Side-chain replacements in a minibinder against a cytochrome b6-f iron-sulfur subunit

The site on this target, the cytochrome b6-f complex iron-sulfur subunit from Nitrospirota, mixes arginine-rich strands and loops with stretches of glycine, proline and cysteine. A binder has to cover nonpolar surface while compensating charged groups and exposed backbone for the water they lose. All structures and binding effects here are computed, not measured, and may be mistaken.

Target sequence: MYECLSEEELPRRGVRRLDIEIDNKGRRAAVFIVAHADKCFALSPVCTHLGCLVTFSRHNNAFICPCHGGKYDVEGSVIGGPPPQSLTRLPMRVDNGKVYIGLKV

Starting minibinder, 93 residues: NPPDEDDEEYLAREDKLYPEIAPLTKELIAENIAIFRKLGPSKAALKQVIAKFEDYARKAEALARKHGIDPAFNREVNMRPQIRYLRRVLREL

Backbone model:
Amino acid sequence: MYECLSEEELPRRGVRRLDIEIDNKGRRAAVFIVAHADKCFALSPVCTHLGCLVTFSRHNNAFICPCHGGKYDVEGSVIGGPPPQSLTRLPMRVDNGKVYIGLKV
Amino acid sequence: NPPDEDDEEYLAREDKLYPEIAPLTKELIAENIAIFRKLGPSKAALKQVIAKFEDYARKAEALARKHGIDPAFNREVNMRPQIRYLRRVLREL
């Protein structure tokens, strides 16, 4: 589990992309934190088709995979293209006012 | 630092960038689809797709600079991890 934010920094609405430091050598990993329908959760950027990394398009309100045009809604559910399943929900916990995300590095 | 939905200055710059970056993104996706359709998920296809991502990254960086956006975040958070992932897949085929 990796510390990423304070609890006060969690988005109240929308999608926030985070760049999490995963070691002291400066390696970083991207995750998405989504606030939607009174929930706040973390999504993996890894497309479920071939594993390319998705980006969030604020203008399309969707995650878009640049390899084959897969599309996912703000909850990570497939809404278009070849992906066979939803974006992975990452474990998210709050402890002592800090937010931690489970990552496979 | 990482952009978020509440950074109004960043969002305003992104809104100005969008009309120029969106066509490049659509072109990248269309080119990748065509490559994979022609060659399947082969080593040859991955080599070409990696080159397309590298070309896209250079163009996106130039557009970011044109609009006063620091290109380092997109390069380090979006582009380099994507290209590194594709190179790993290429080696494993």
């Amino acid at each position: 589990m990796y510390e990423c934010l304070s609890e006060e920094e969690l988005p109240r609405r929308g999608v926030r992309r985070l760049d999490i430091e995963i070691d002291n050598k400066g390696r970083r990993a991207a995750v998405f934190i989504v606030a939607h329908a009174d929930k706040c959760f973390a999504l993996s950027p890894v497309c479920t088709h071939l594993g390319c990394l998705v980006t969030f398009s604020r203008h399309n309100n969707a995650f878009i995979c640049p390899c084959h045009g897969g599309k996912y809604d703000v909850e990570g559910s497939v809404i278009g293209g070849p992906p066979p399943q939803s974006l992975t929900r990452l474990p998210m916990r709050v402890d002592n006012g800090k937010v931690y995300i489970g990552l496979k590095v | 630092n990482p952009p978020d939905e509440d950074d109004e200055e960043y969002l305003a710059r992104e809104d100005k960038l969008y009309p120029e970056i969106a066509p490049l993104t659509k072109e990248l996706i269309a080119e990748n689809i065509a490559i994979f359709r022609k060659l399947g998920p082969s080593k040859a296809a991955l080599k070409q797709v990696i080159a397309k991502f590298e070309d896209y990254a250079r163009k996106a960086e130039a557009l970011a600079r044109k609009h006063g956006i620091d290109p380092a975040f997109n390069r380090e958070v979006n582009m380099r991890p994507q290209i590194r992932y594709l190179r790993r897949v290429l080696r494993e085929l």

Each variant is made from, and compared with, the parent sequence, meaning the best design so far.

R75Q replaces a binder loop arginine that has no steady target contact. Binding-wise, the variant is predicted to be greatly improved, and it becomes the parent sequence. The pose shifts, and Q75 hydrogen-bonds to the target's V15 backbone and rests against its R17. Removing a positive charge near target arginines probably helps.

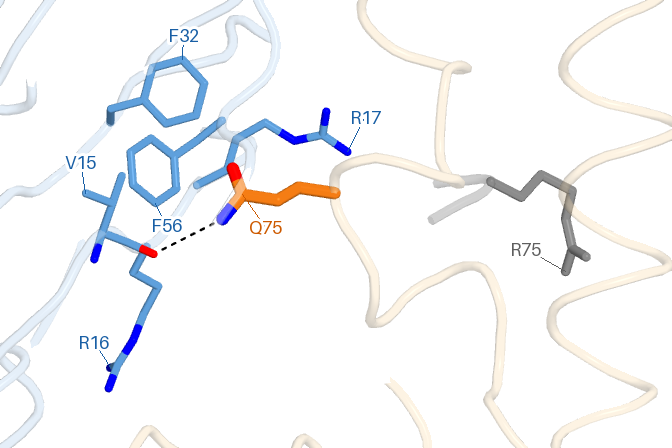
R75Q with the old binder laid onto the new pose, the old side chain gray, the new one orange, and target V15, R17 and F56 blue. The close-ups each come from a single predicted structure, whose polar contacts are dashed; the text follows the consensus of the predictions, so the two can differ.

Y85E replaces a helix 3 tyrosine that touches target G51 and L53 and hydrogen-bonds to the G51 backbone. This variant is predicted to bind less tightly than the parent sequence and is set aside. E85 keeps only the L53 contact, plausibly because a carboxylate cannot donate the hydrogen bond that a hydroxyl can.

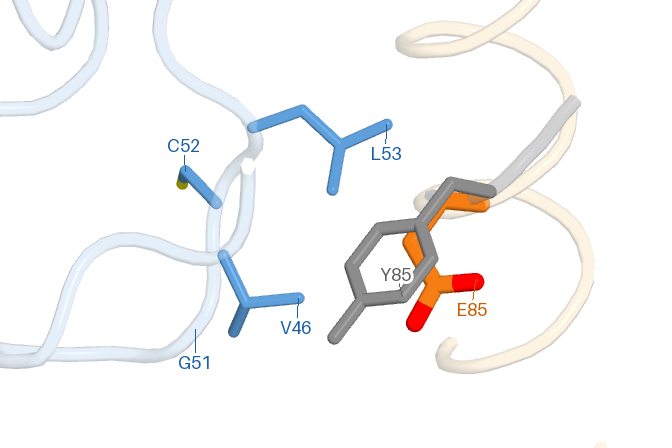
Y85E beside target V46, G51, C52 and L53.

Q82F replaces a helix 3 glutamine that lies against target L53 and hydrogen-bonds to the V54 backbone. I read the prediction as a large loss for binding, so Q82 stays. F82 touches target L53, V54 and T55, but binder P81, R84 and Y85 lose contacts, including the R84 salt bridge to target D19. The bulky ring may displace its neighbours.

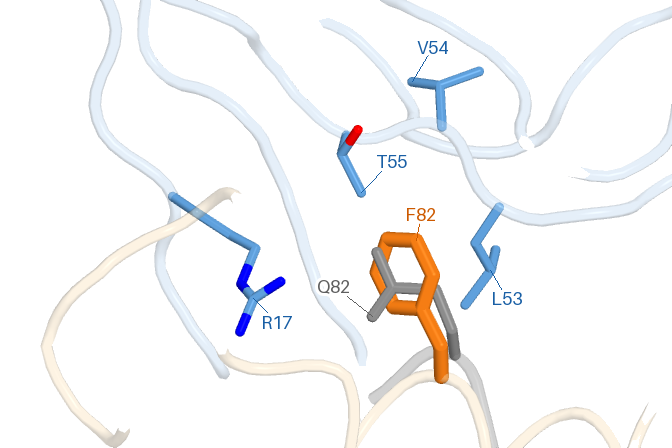
Q82F beside target R17, L53, V54 and T55.

D6Y replaces a loop aspartate salt-bridged to target R12 and R13. Computed affinity is maintained, and the parent sequence stands. Y6 lies along both arginines and hydrogen-bonds to their backbone, which may offset the lost charge pairing.

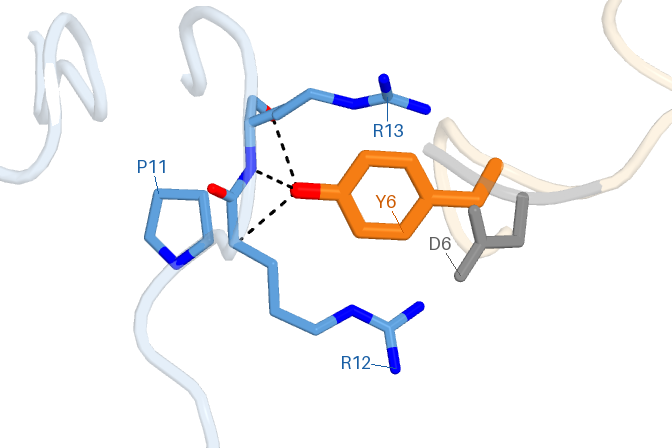
D6Y beside target P11, R12 and R13.

Y18R replaces a helix 1 tyrosine that rests on target H59 and hydrogen-bonds to N60. Predicted binding is severely impaired, so Y18 stays. The modelled complex is too uncertain for contacts to be read. Losing the tyrosine's interactions is a plausible cause.

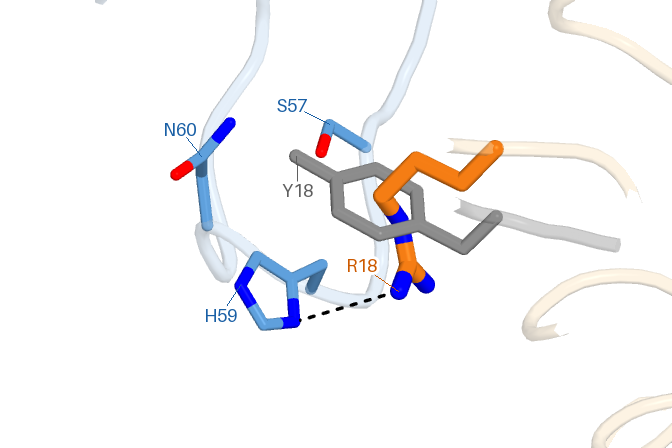
Y18R beside target S57, H59 and N60.

Y85F removes the hydroxyl that bonds to the target's G51 backbone. The variant is expected to bind less tightly than the parent sequence and is not kept. F85 still meets target G51 and also touches C52. Together with Y85E, this suggests that the hydrogen bond matters in this parent sequence.

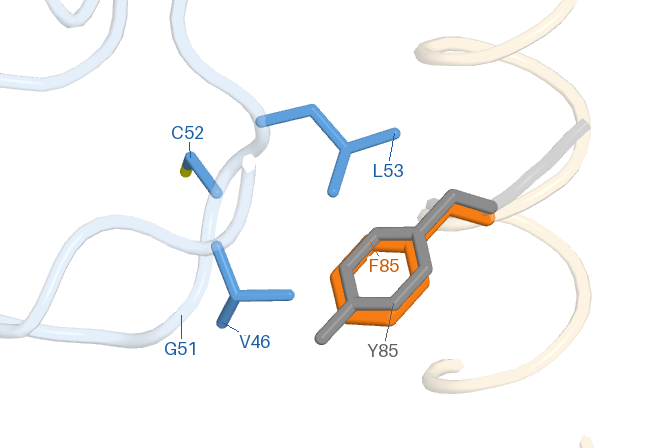
Y85F beside target V46, G51, C52 and L53.

Q75E puts a charge on the loop residue that contacts target R17 and the V15 backbone. As I read the prediction, this is a non-event for binding, and Q75 stays. E75 forms a salt bridge with target R17, touches F32 and bonds to the F56 backbone. Amide and acid serve about equally, consistent with the earlier gain coming from removing arginine.

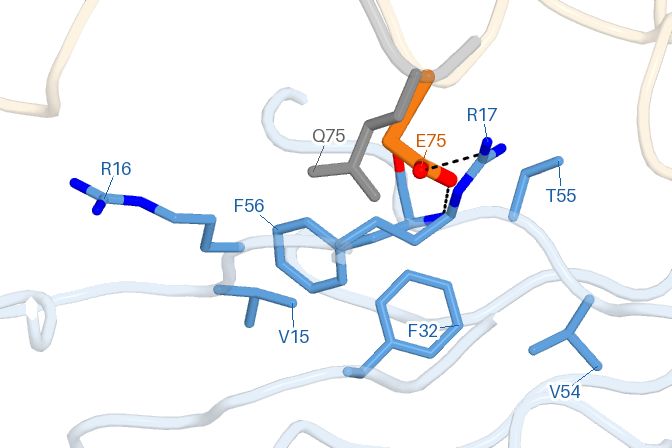
Q75E beside target V15, R17, F32 and F56.

I29A shortens a helix 1 side chain seated on target P66 and G69. Predicted affinity decreases sharply, so I29 stays. Alanine only grazes that loop, and binder L28 and F36 lose their contacts with target P66 and C67, respectively. Isoleucine's nonpolar bulk probably seats this stretch of helix.

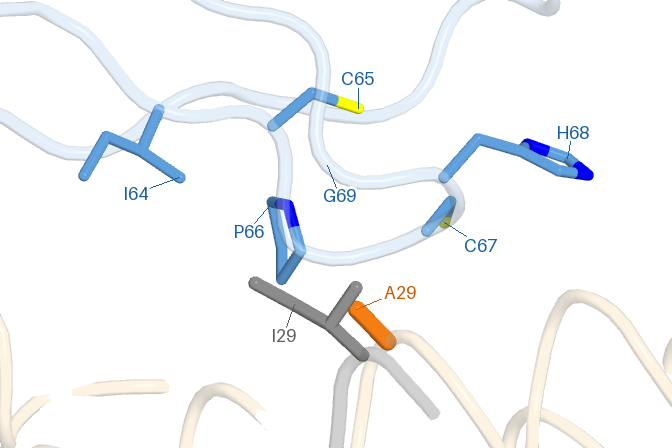
I29A beside target residues I64 through G69.

Y18F keeps the ring that lies on target H59 but removes the hydroxyl that bonds to N60. In the model, binding is greatly impaired, and the variant is dropped. No reliable binding arrangement emerges. Since neither arginine nor phenylalanine substitutes, the position seems to need a hydroxyl held where tyrosine holds it.

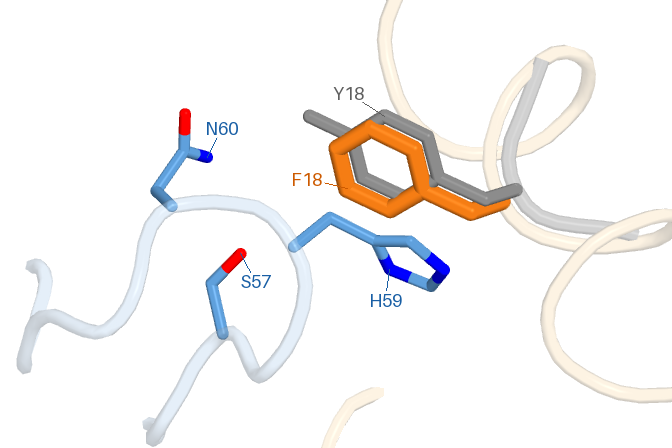
Y18F beside target S57, H59 and N60.

N78D replaces a loop asparagine whose backbone hydrogen-bonds to target R17. The variant is predicted to bind more tightly than the parent sequence and takes its place. D78 keeps the backbone bond and adds a salt bridge to R17. The likely benefit is a complementary charge with almost no change in shape.

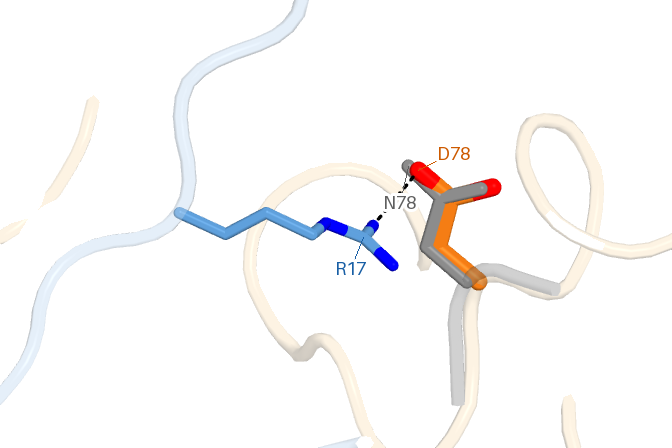
N78D beside target R17.

D15M replaces a helix 1 aspartate that forms a salt bridge with target R58 and a hydrogen bond with H59. I take the computed result as a large loss for binding, and D15 stays. The binder cannot be placed with confidence, perhaps because methionine reproduces neither polar interaction.

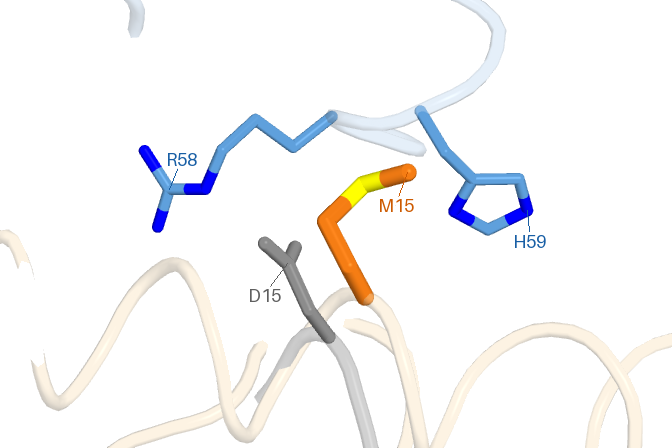
D15M beside target R58 and H59.

L46Y replaces a helix 2 leucine that makes no consistent contact with the target. Predicted affinity increases, and Y46 joins the parent sequence. It hydrogen-bonds to the target's G51 backbone, while binder Y85 gives up that bond and gains packing against target V46 and C52. The two tyrosines appear to divide the polar and nonpolar work.

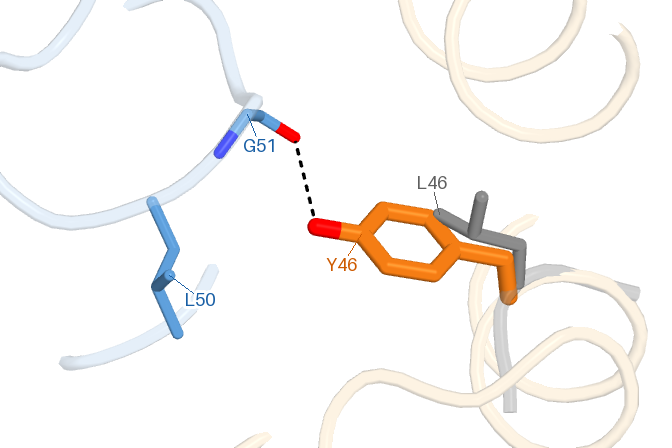
L46Y beside target L50 and G51.

Q82E replaces a glutamine that now touches target L53 and hydrogen-bonds to R17, T55 and the V54 backbone. Binding-wise, the prediction is essentially unchanged, so Q82 stays. E82 pairs with the charge of target R17 and lies against T55. Unlike phenylalanine, a polar side chain of glutamine's size seems to fit.

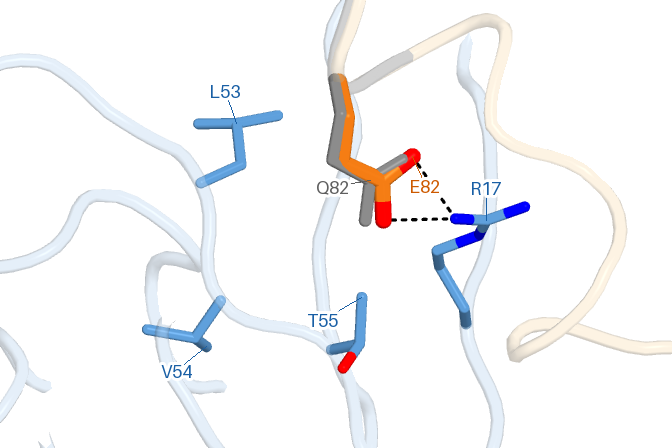
Q82E beside target R17, L53, V54 and T55.

I33N replaces a helix 1 isoleucine resting on target H68. The variant is predicted to bind about as tightly as the parent sequence, which is retained. N33 also meets H68, so this contact apparently does not require a nonpolar side chain.

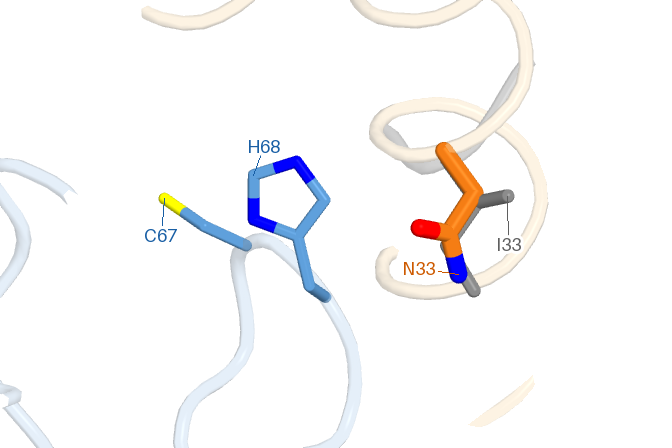
I33N beside target C67 and H68.

Y46M replaces the tyrosine now bonded to the target's G51 backbone. I see a predicted loss for binding, and Y46 stays. M46 finds no steady partner, and binder Y85 resumes the G51 bond while leaving target V46 and C52. This reversal supports the proposed division of work.

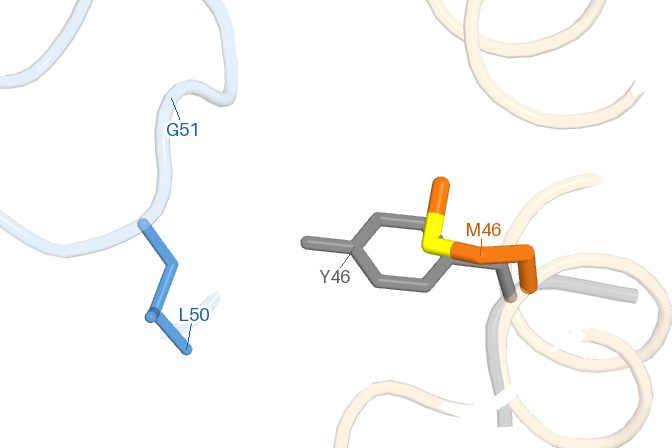
Y46M beside target L50 and G51.

E14Q neutralizes a helix 1 glutamate that forms a salt bridge with target R58 and touches H59. Modelled affinity decreases greatly, so E14 stays. Q14 hardly reaches either residue, and binder E5 loses contacts with target R13 and R16. With size nearly unchanged, the missing charge is the likely cause.

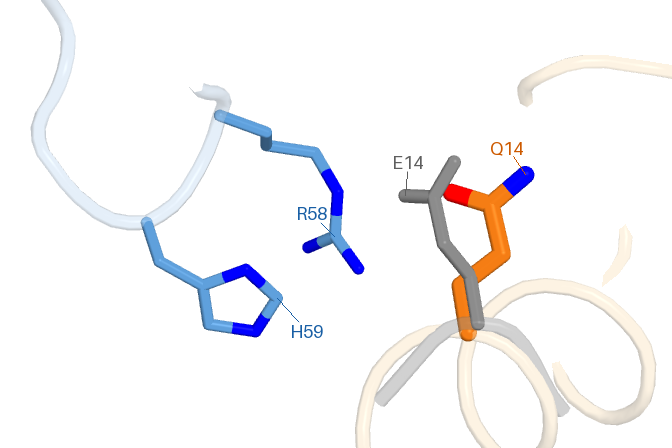
E14Q beside target R58 and H59.

Y85F is now made with Y46 present, where Y85 lies against target V46, G51, C52 and L53 without a hydrogen bond. Predicted binding is about unchanged, and the parent sequence stands. F85 keeps all those contacts. The hydroxyl that mattered earlier is probably dispensable because binder Y46 supplies the G51 bond.

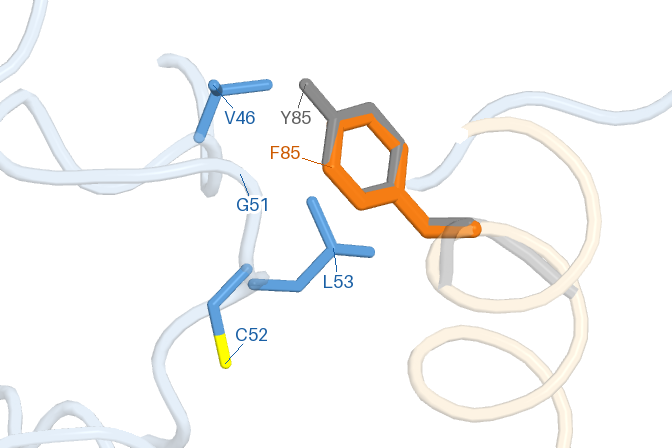
Y85F beside target V46, G51, C52 and L53.

Y46D puts a short acid in place of the tyrosine bonded to target G51. The variant is expected to bind less tightly than the parent sequence and is set aside. D46 makes no lasting contact, and binder Y85 loses its packing against target G51 and C52. Like leucine and methionine, aspartate lacks a side-chain hydrogen-bond donor, which may explain why all three trail tyrosine.

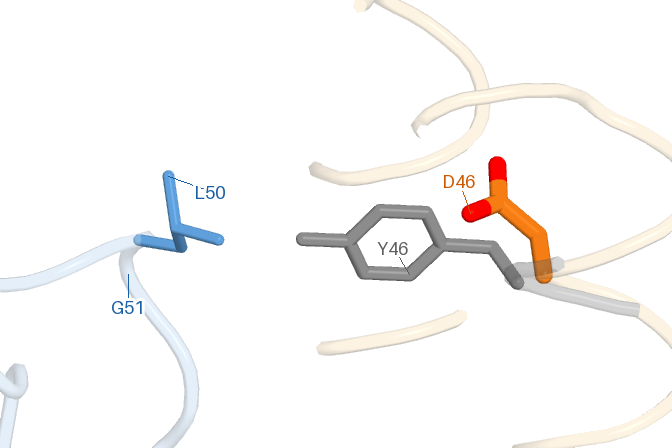
Y46D beside target L50 and G51.

L11F enlarges a helix 1 residue lying against target R58. I read the prediction as neutral for binding, and L11 stays. F11 makes the same contact, suggesting that either nonpolar side chain can cover the arginine.

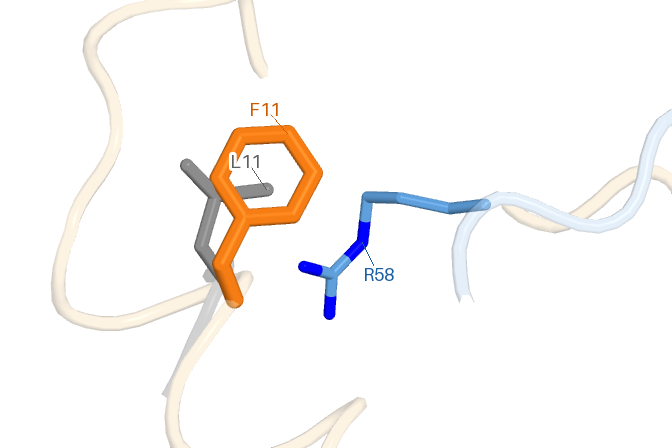
L11F beside target R58.

The best design overall is L46Y/R75Q/N78D, with a confidently modelled interface and far better predicted binding than the start.

Its sequence: NPPDEDDEEYLAREDKLYPEIAPLTKELIAENIAIFRKLGPSKAAYKQVIAKFEDYARKAEALARKHGIDPAFNQEVDMRPQIRYLRRVLREL

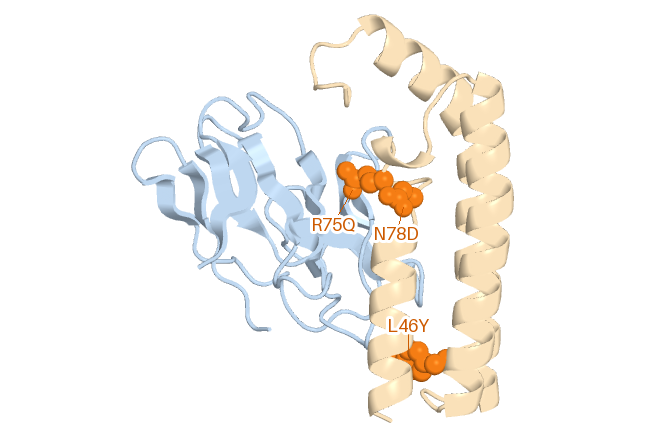
The whole final complex, with the target pale blue, the binder pale orange and the L46Y/R75Q/N78D side chains as orange spheres.

The predictions favor a binder anchored through helix 1, with acids at positions 14 and 15 for target R58, tyrosine at 18 for target H59 and N60, and isoleucine's nonpolar bulk at 29 for the target's P66 loop. Near target R17, they favor glutamine or glutamate at binder positions 75 and 82, and aspartate at 78. The target's G51 loop is best served by tyrosine at binder position 46, bonding to its backbone, and an aromatic ring at 85, whose hydroxyl appears optional once Y46 is present.

Binder positions 6, 11 and 33 each tolerate the one replacement tried. The predictions argue against neutralizing 14 or 15, removing the hydroxyl at 18 or 46, shrinking 29 to alanine, or placing arginine at 75 or a bulky ring at 82.